# A minibinder against the strands of a Pseudomonas lipoprotein

A tryptophan is the landmark of this site on the target, a lipoprotein from Pseudomonas. It sits on a surface of β-strands, among smaller residues such as threonine, serine and alanine. The 66-residue binder lays two of its three helices on this surface and pairs a short strand with one of the target's. Every structure and binding change here comes from a computational model assessing predicted interfaces, and nothing is measured.

Target sequence: MKSTKTLAVLAISASLLGCASSSIQTVNVPLEATRQNAGQIGRVTLADWNGQTGLSFFITGAPSGVTLPLRLNSFIYKGSCEKRGPVAYAMNDLVNTKREPVRGWTLSRVAPVPLSTLLAGEYSIVLQTAATDGSFDIFCGDIRQEGAAK

Starting binder: NEDDDEVGDTVIITPKSHRRYKRIVEENFTKKEIDDLAKRARREGKFPDEIIYYLLYRILLRIQEQ

A model of the two together, with the target as the first chain:
């Protein structure tokens, strides 16, 4: 919004010069299907918002035989998909996925962690079926900085 | 580099790129489709319009790949 009316609030923040508050960093992370979900494609968009990280998933499918409407748990783990550590953040409010006009489903979650924290460390994102479908992983993706592993 | 020039997997949503995403999305989705995503996104974490329109733009890109 425009400068405060009249007021001259002493700007404490060095980045106040008026632009940082209107810019939102996002990172797009590919998800790899697990063996139980082979052949499916997934991705998640991470967005820095309100001091937290919003996650918006798009996946092309889940294993045959899962309960419909499709419901998933999501987690952020410390470590990579190949060398996974403990769960860092669990986003276990099950929500229905939404069928999209293109073949696929979406769901959104929020993790109580700034995006910068996720990008500064080594973390991975996992989608898992609901307990009624066996609680197994169907996707995992490593959160990485651009060009990090090279 | 100033708008949504992609540098690797990082995209910065700015007021300028948001206006572009919004225009593209409104040209390709109905108001009902946009409102439906917005309602879900607000329930999940009060996502702002900038994020909502960018997510719809990403869905549109997926459609165009088909």
């Amino acid at each position: 919004m425009k400068s405060t009316k009249t007021l001259a609030v002493l700007a404490i923040s060095a980045s106040l010069l008026g632009c940082a508050s209107s810019s939102i960093q996002t990172v797009n992370v590919p998800l790899e299907a697990t063996r139980q979900n082979a052949g499916q494609i997934g991705r998640v968009t991470l967005a820095d918002w309100n001091g937290q990280t919003g996650l918006s998933f798009f996946i092309t499918g889940a294993p045959s035989g899962v309960t419909l409407p499709l419901r998933l748990n999501s987690f952020i783990y410390k470590g990579s998909c190949e060398k996974r550590g403990p769960v860092a953040y669990a986003m276990n409010d099950l929500v229905n996925t939404k069928r999209e006009p293109v073949r696929g489903w979406t769901l959104s979650r929020v993790a109580p962690v700034p995006l910068s924290t996720l990008l500064a460390g080594e973390y991975s994102i996992v989608l898992q079926t609901a307990a009624t479908d066996g609680s197994f992983d169907i996707f995992c993706g490593d959160i990485r900085q651009e060009g990090a592993a090279k | 580099n100033e708008d949504d020039d992609e540098v690797g997997d990082t995209v910065i949503i700015t007021p300028k790129s948001h206006r572009r995403y919004k225009r593209i999305v409104e040209e390709n989705f109905t108001k009902k489709e946009i409102d439906d995503l917005a309602k879900r996104a607000r329930r999940e974490g009060k996502f702002p319009d900038e994020i909502i329109y960018y997510l719809l733009y990403r869905i549109l890109l997926r459609i165009q790949e088909q």

Each design makes one substitution in the template, meaning the best binder so far.

## Helix 3 and the loop before it

Design 1 is Y54→D in helix 3. The binder's tyrosine rests on target T26 and T45 and hydrogen-bonds to target N28. Per the model, the substitution probably lowers affinity. The variant has no reliable pose to inspect, but aspartate is likely too short to reach the same partners, and it puts a charge where a ring covered two threonines.

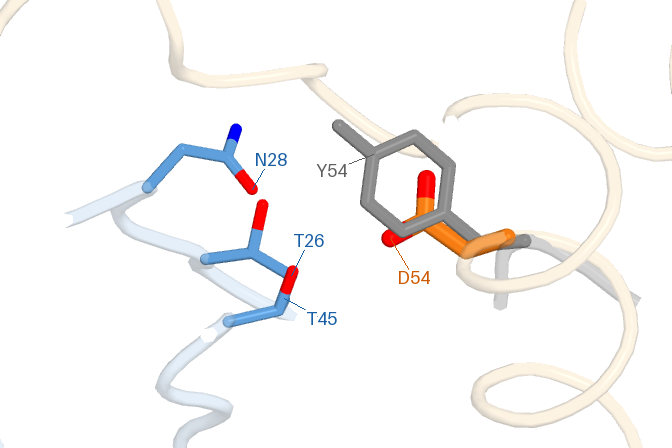
Y54→D laid onto the template's pose, with the old side chain in gray, the new one in orange and target T26, N28 and T45 in blue. Throughout, dashed lines are the polar contacts of just the one model drawn; only those that persist from model to model count as bonds in the text.

Design 2 tries R62→A, removing a helix 3 arginine that leans on target F58 and sits near another positive charge, target R43. Binding holds steady, per the model, so the template stays. Alanine still touches F58, while binder F47 and I59 pick up target W49 and T106, respectively. The long side chain seems dispensable here, with any relief from repulsion too small to show.

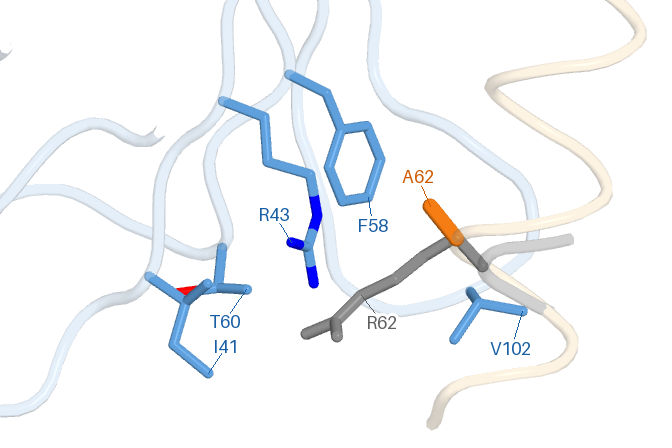
R62→A with target I41, R43, F58, T60 and V102.

Design 3 is P48→F, in the loop before helix 3, where the proline lies against the target's tryptophan, W49. This variant is one to drop, as it is predicted to bind worse. The model cannot place it with confidence. Proline both stacks well on aromatic rings and stiffens a loop, and the bulkier phenylalanine may upset the fit or the turn.

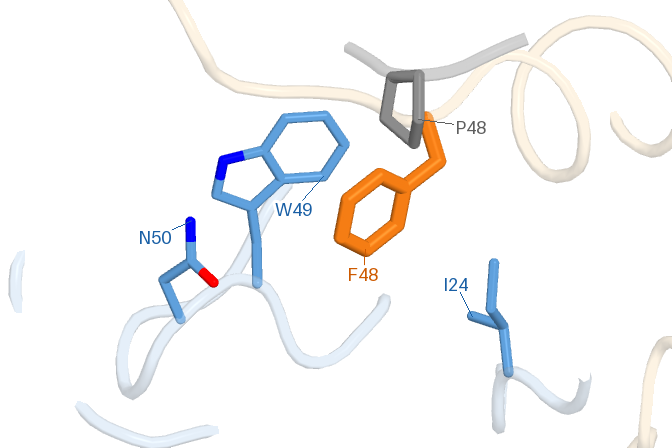
P48→F with target I24, W49 and N50.

## Along the three helices

Design 4 makes G45→K at the end of helix 2, where the glycine only grazes target W49 and V110. The model says this probably weakens binding. No dependable pose emerges. There may be too little room for a side chain, or the helix may end in a backbone conformation that glycine adopts most easily.

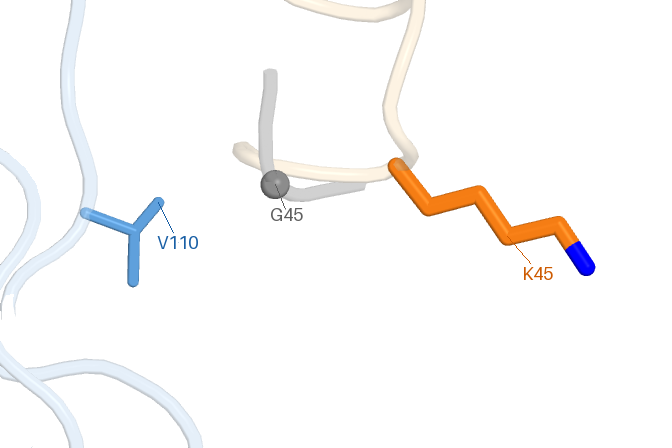
G45→K beside target V110.

Design 5 tries D36→Y, replacing a helix 2 aspartate in marginal contact with target K98. Predicted binding drops, and the binder's placement becomes uncertain. So faint a contact explains little, though an acid can attract a lysine at a distance and tyrosine would give that up.

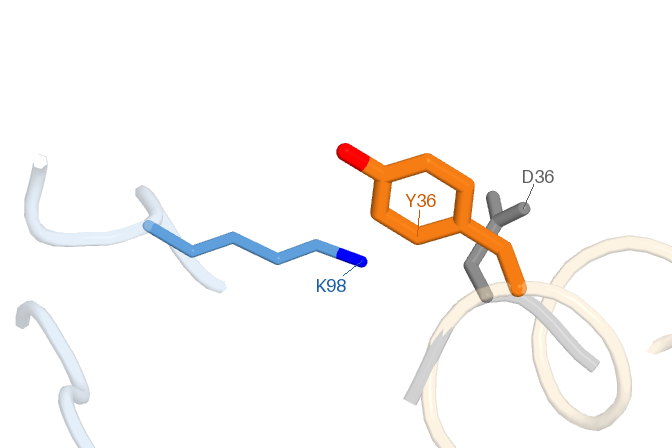
D36→Y overlaid on the template's pose, near target K98.

Design 6 is L55→P, at a binder leucine in helix 3 that sits on target T45 and S56. The variant is set aside, since it is expected to bind worse. Its pose is unresolved. The likely costs are the loss of leucine's nonpolar contact and a disturbed helix, because proline cannot donate a backbone hydrogen bond.

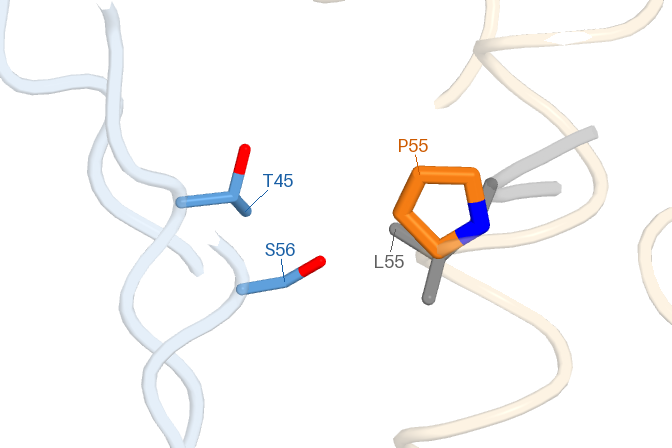
Binder L55→P with target T45 and S56.

Design 7 makes P15→N in helix 1, where the proline touches target S22. Per the model, this probably does not alter affinity. Asparagine hydrogen-bonds to S22 and binder D36 forms a salt bridge with target K98, while binder R58 comes off target N28. These changes may roughly cancel, and the starting binder remains the template.

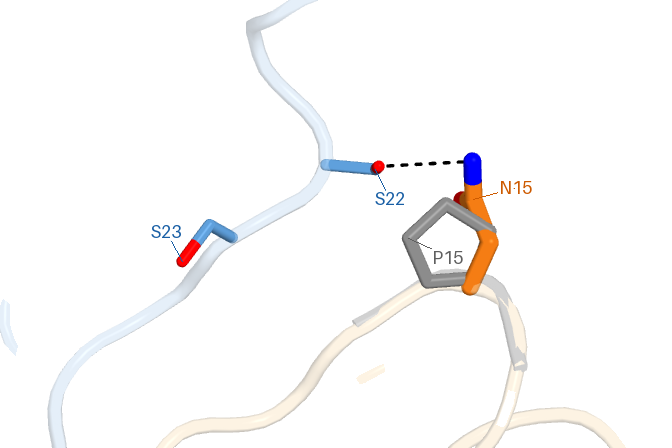
P15→N with target S22 and S23.

## Helices 2 and 3 against the target's strands

Design 8 tries L37→F, at a helix 2 leucine with no consistent target contact. Binding rises sharply, per the model, and this becomes the template. The phenylalanine only brushes target E100 and T106, which hardly accounts for so large a gain. The ring may fill space at the rim of the interface or steady the helix.

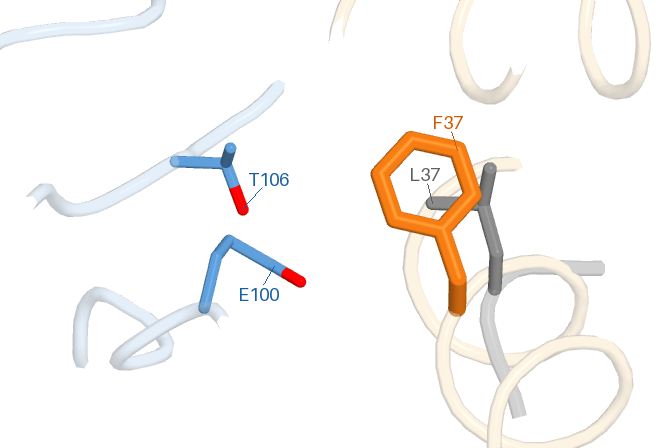
L37→F with target E100 and T106.

Design 9 is G45→S. In the new template, the glycine lightly touches target G54, S108, R109 and V110. This variant is dropped for weaker predicted binding, even though serine adds a hydrogen bond to the backbone of R109. With lysine also unfavorable, the position probably depends on glycine's small size or backbone freedom.

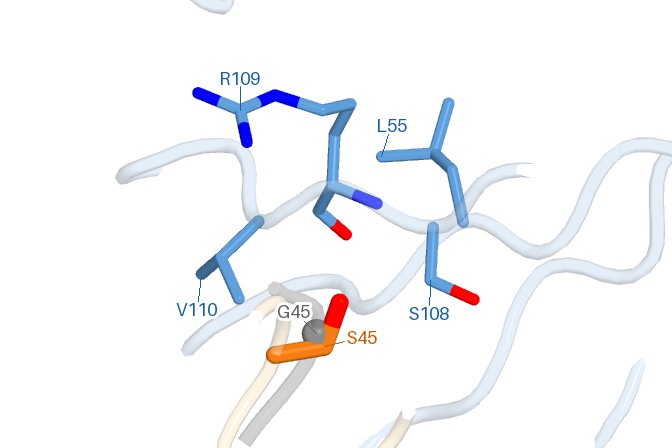
G45→S with target L55, S108, R109 and V110.

Design 10 makes L55→K, at the binder leucine covering target T45 and S56. The model indicates that this probably lowers affinity a great deal. It finds no trustworthy pose. Lysine is comfortable in helices, so the likelier problem is burying a charge, which means stripping away its water. Both replacements tried here point to a need for leucine's nonpolar packing.

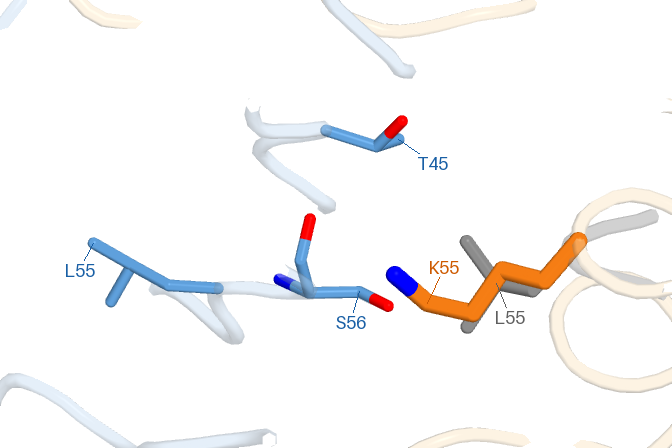
Binder L55→K laid onto the template's pose, with target T45, L55 and S56.

Design 11 tries R40→P in helix 2. The arginine lies along target K98 and hydrogen-bonds to the backbone of target N96 and to both the backbone and side chain of target T106. Computed binding falls steeply. Proline merely skims target S108, and binder Y54 and R58 lose their packing on target T26 and N28, respectively. Losing the hydrogen bonds probably hurts, and proline may also distort the helix.

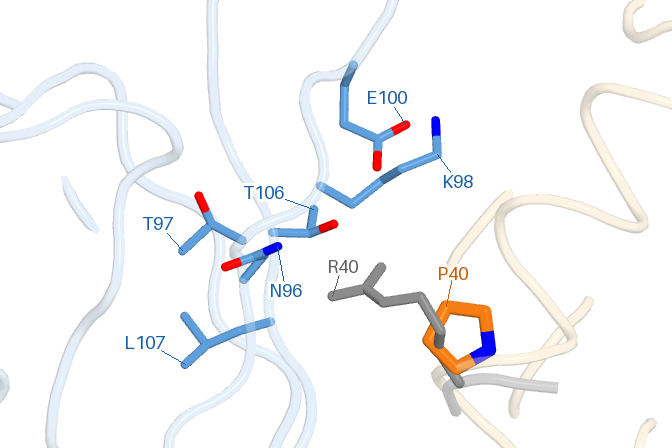
R40→P with target N96, T97, K98, E100, T106 and L107.

Design 12 is R62→A, now alongside F37. The arginine again contacts target F58 close to target R43. This variant is a keeper, predicted to bind better, and becomes the template. The pose shifts, with alanine nestling against both R43 and F58 and binder F37 settling onto target T106. Binder R40 loses its bond to the T106 backbone, and binder E50 leaves target I24.

Removing the repulsion between arginines plausibly helps. Since the same substitution is neutral in design 2, the benefit appears to depend on F37, perhaps because the ring can take advantage of the shifted pose.

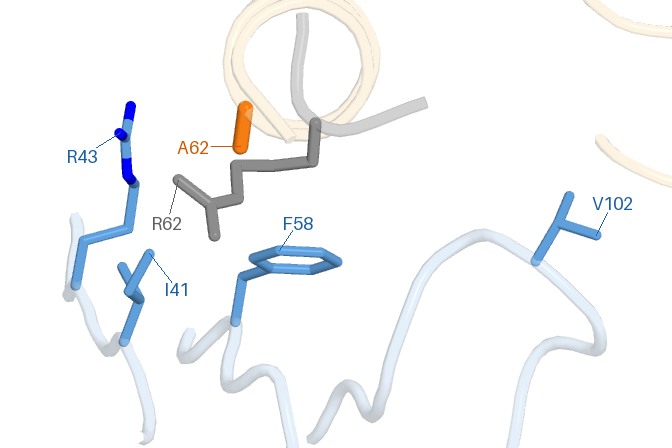
R62→A among target I41, R43, F58 and V102.

Design 13 makes R40→W. In this template the arginine forms a salt bridge with target E100, hydrogen-bonds to target T106 and lies against target K98 despite their like charges. Per the model, affinity probably suffers a large loss. Tryptophan finds no lasting contact, and the binder shifts. Its K46 and F47 gain contacts with target W49, but its F37 and E44 come off target T106 and S108. The rigid ring apparently cannot replace the polar links that hold helix 2 down.

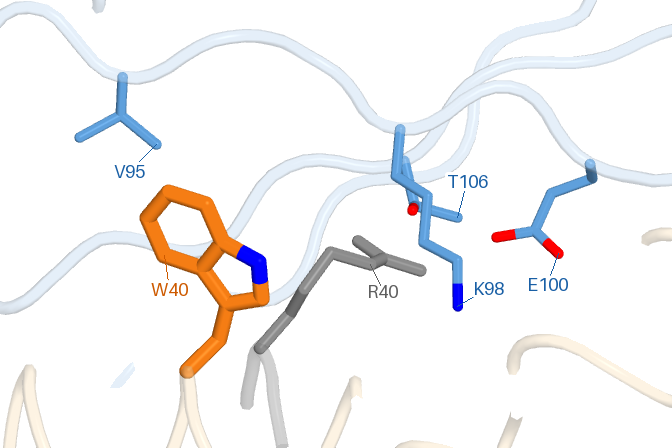
R40→W with target V95, K98, E100 and T106.

Design 14 tries Y57→H, at a helix 3 tyrosine that does not regularly touch the target. Modelled binding stays about level, and the template is unchanged. Histidine makes no stable contact either, which probably explains the tolerance. Binder F37, Y54 and I59 each lose some packing, at no evident cost.

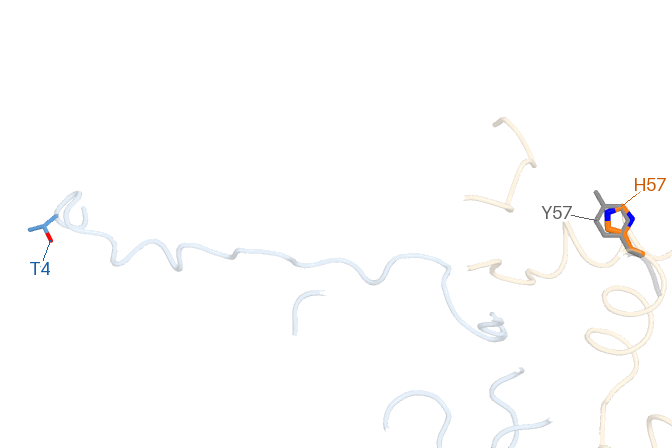
Y57→H with target T4.

## The paired strand, its adjoining loop and helix 2

Design 15 is I13→L in the binder's strand. The isoleucine pairs backbone to backbone with target I24, and its side chain rests on target I24 and T26. The variant is discarded, with far worse predicted binding. Leucine keeps all those contacts, so they do not explain the result. Farther away, binder F47 leaves target L55 and S56, and binder K46 trades target V110 for a backbone hydrogen bond to target W49. One possibility is that β-branched isoleucine, which favors strands, holds the binder in a better position.

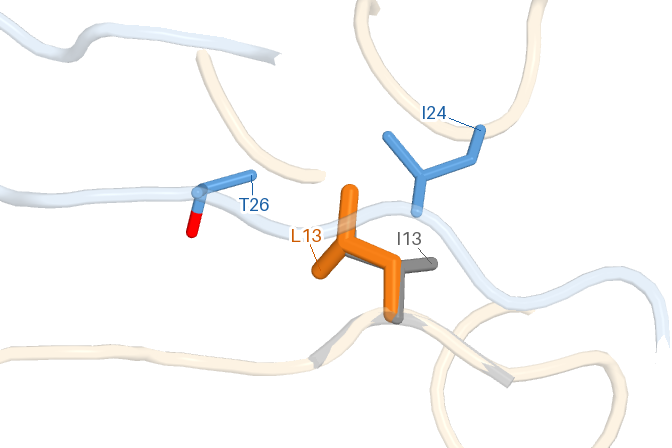
I13→L with target I24 and T26.

Design 16 makes R40→E, reversing the charge of the arginine that meets target K98, E100 and T106. The model suggests this probably reduces affinity. Glutamate keeps only the packing against K98, and the pose shifts, moving binder F47 from target L55 and S56 to target W49 and V110. An acid might suit K98, but it probably repels E100, and the bond to T106 is gone.

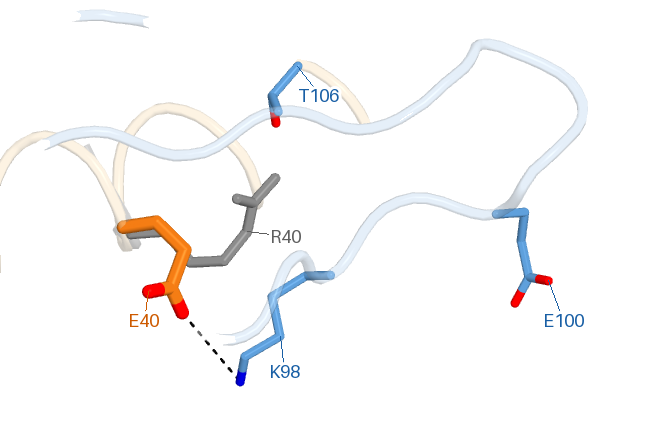
R40→E with target K98, E100 and T106.

Design 17 tries R40→K, keeping the positive charge beside target K98, E100 and T106. Binding drops, per the model. Lysine touches K98 and bonds to the backbone of target N96, but misses E100 and T106. The pose shifts, and although binder E44, K46 and I59 gain contacts, binder F47 again leaves target L55 and S56. Charge alone seems insufficient. Every replacement at position 40 loses the T106 bond, suggesting that the reach and hydrogen-bond geometry of arginine's guanidinium group matter.

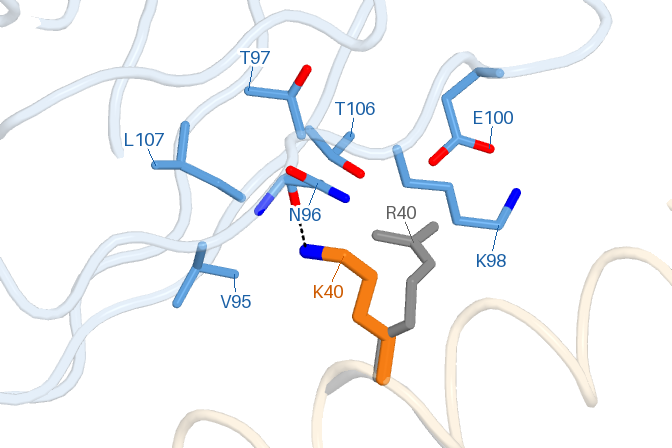
R40→K with target residues including N96, K98, E100 and T106.

Design 18 is D9→N, in the loop leading into the binder's strand, where the aspartate makes only a backbone-to-backbone hydrogen bond with target N28. This variant is kept, as it is predicted to bind better. Asparagine retains that pairing, adds hydrogen bonds to the backbones of target N28, R144 and E146, and rests against target Q145 and E146. Binder T10 also gains a bond to Q145. The likely reason is that an amide can both donate and accept hydrogen bonds, whereas a carboxylate only accepts. Removing a negative charge near E146 may help too.

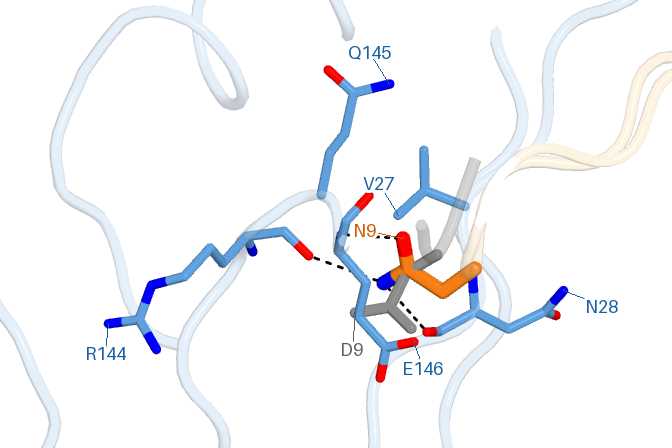
D9→N with target V27, N28, R144, Q145 and E146.

## The interface as a whole

The best of the series is design 18, which carries D9→N, L37→F and R62→A. Its interface is modelled with confidence, and it is predicted to bind far better than the starting binder.

Final binder: NEDDDEVGNTVIITPKSHRRYKRIVEENFTKKEIDDFAKRARREGKFPDEIIYYLLYRILLAIQEQ

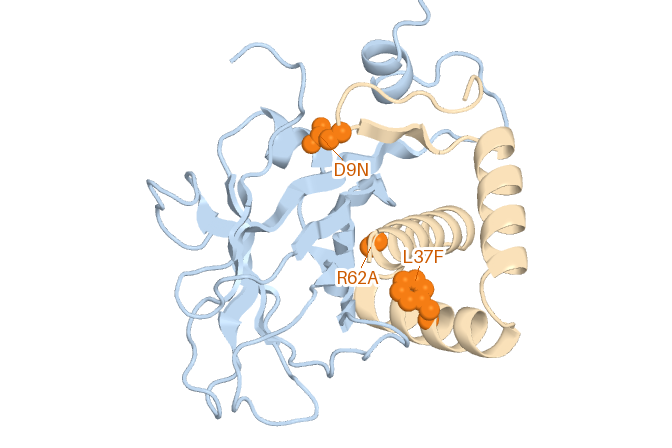
The final complex, with the target in pale blue, the binder in pale orange and the side chains that differ from the start as orange spheres.

The predictions favor a binder that pairs its backbone with target I24, T26 and N28, with asparagine at position 9 and isoleucine at 13. Across the target's strands, they favor proline at 48 against target W49, tyrosine at 54 over target T26 and T45, and a nonpolar leucine at 55. Helix 2 does best with aspartate at 36, phenylalanine at 37, arginine at 40 reaching target T106, and glycine at 45. With F37 present, a small neutral alanine at 62 is preferred beside target R43. Binder positions 15 and 57 each tolerate the one alternative tried.

The same predictions argue against prolines at 40 or 55, the charged replacements tried at 54 and 55, and added bulk at 45 or 48. They also call for care with swaps that look conservative, since both leucine at 13 and lysine at 40 weaken computed binding.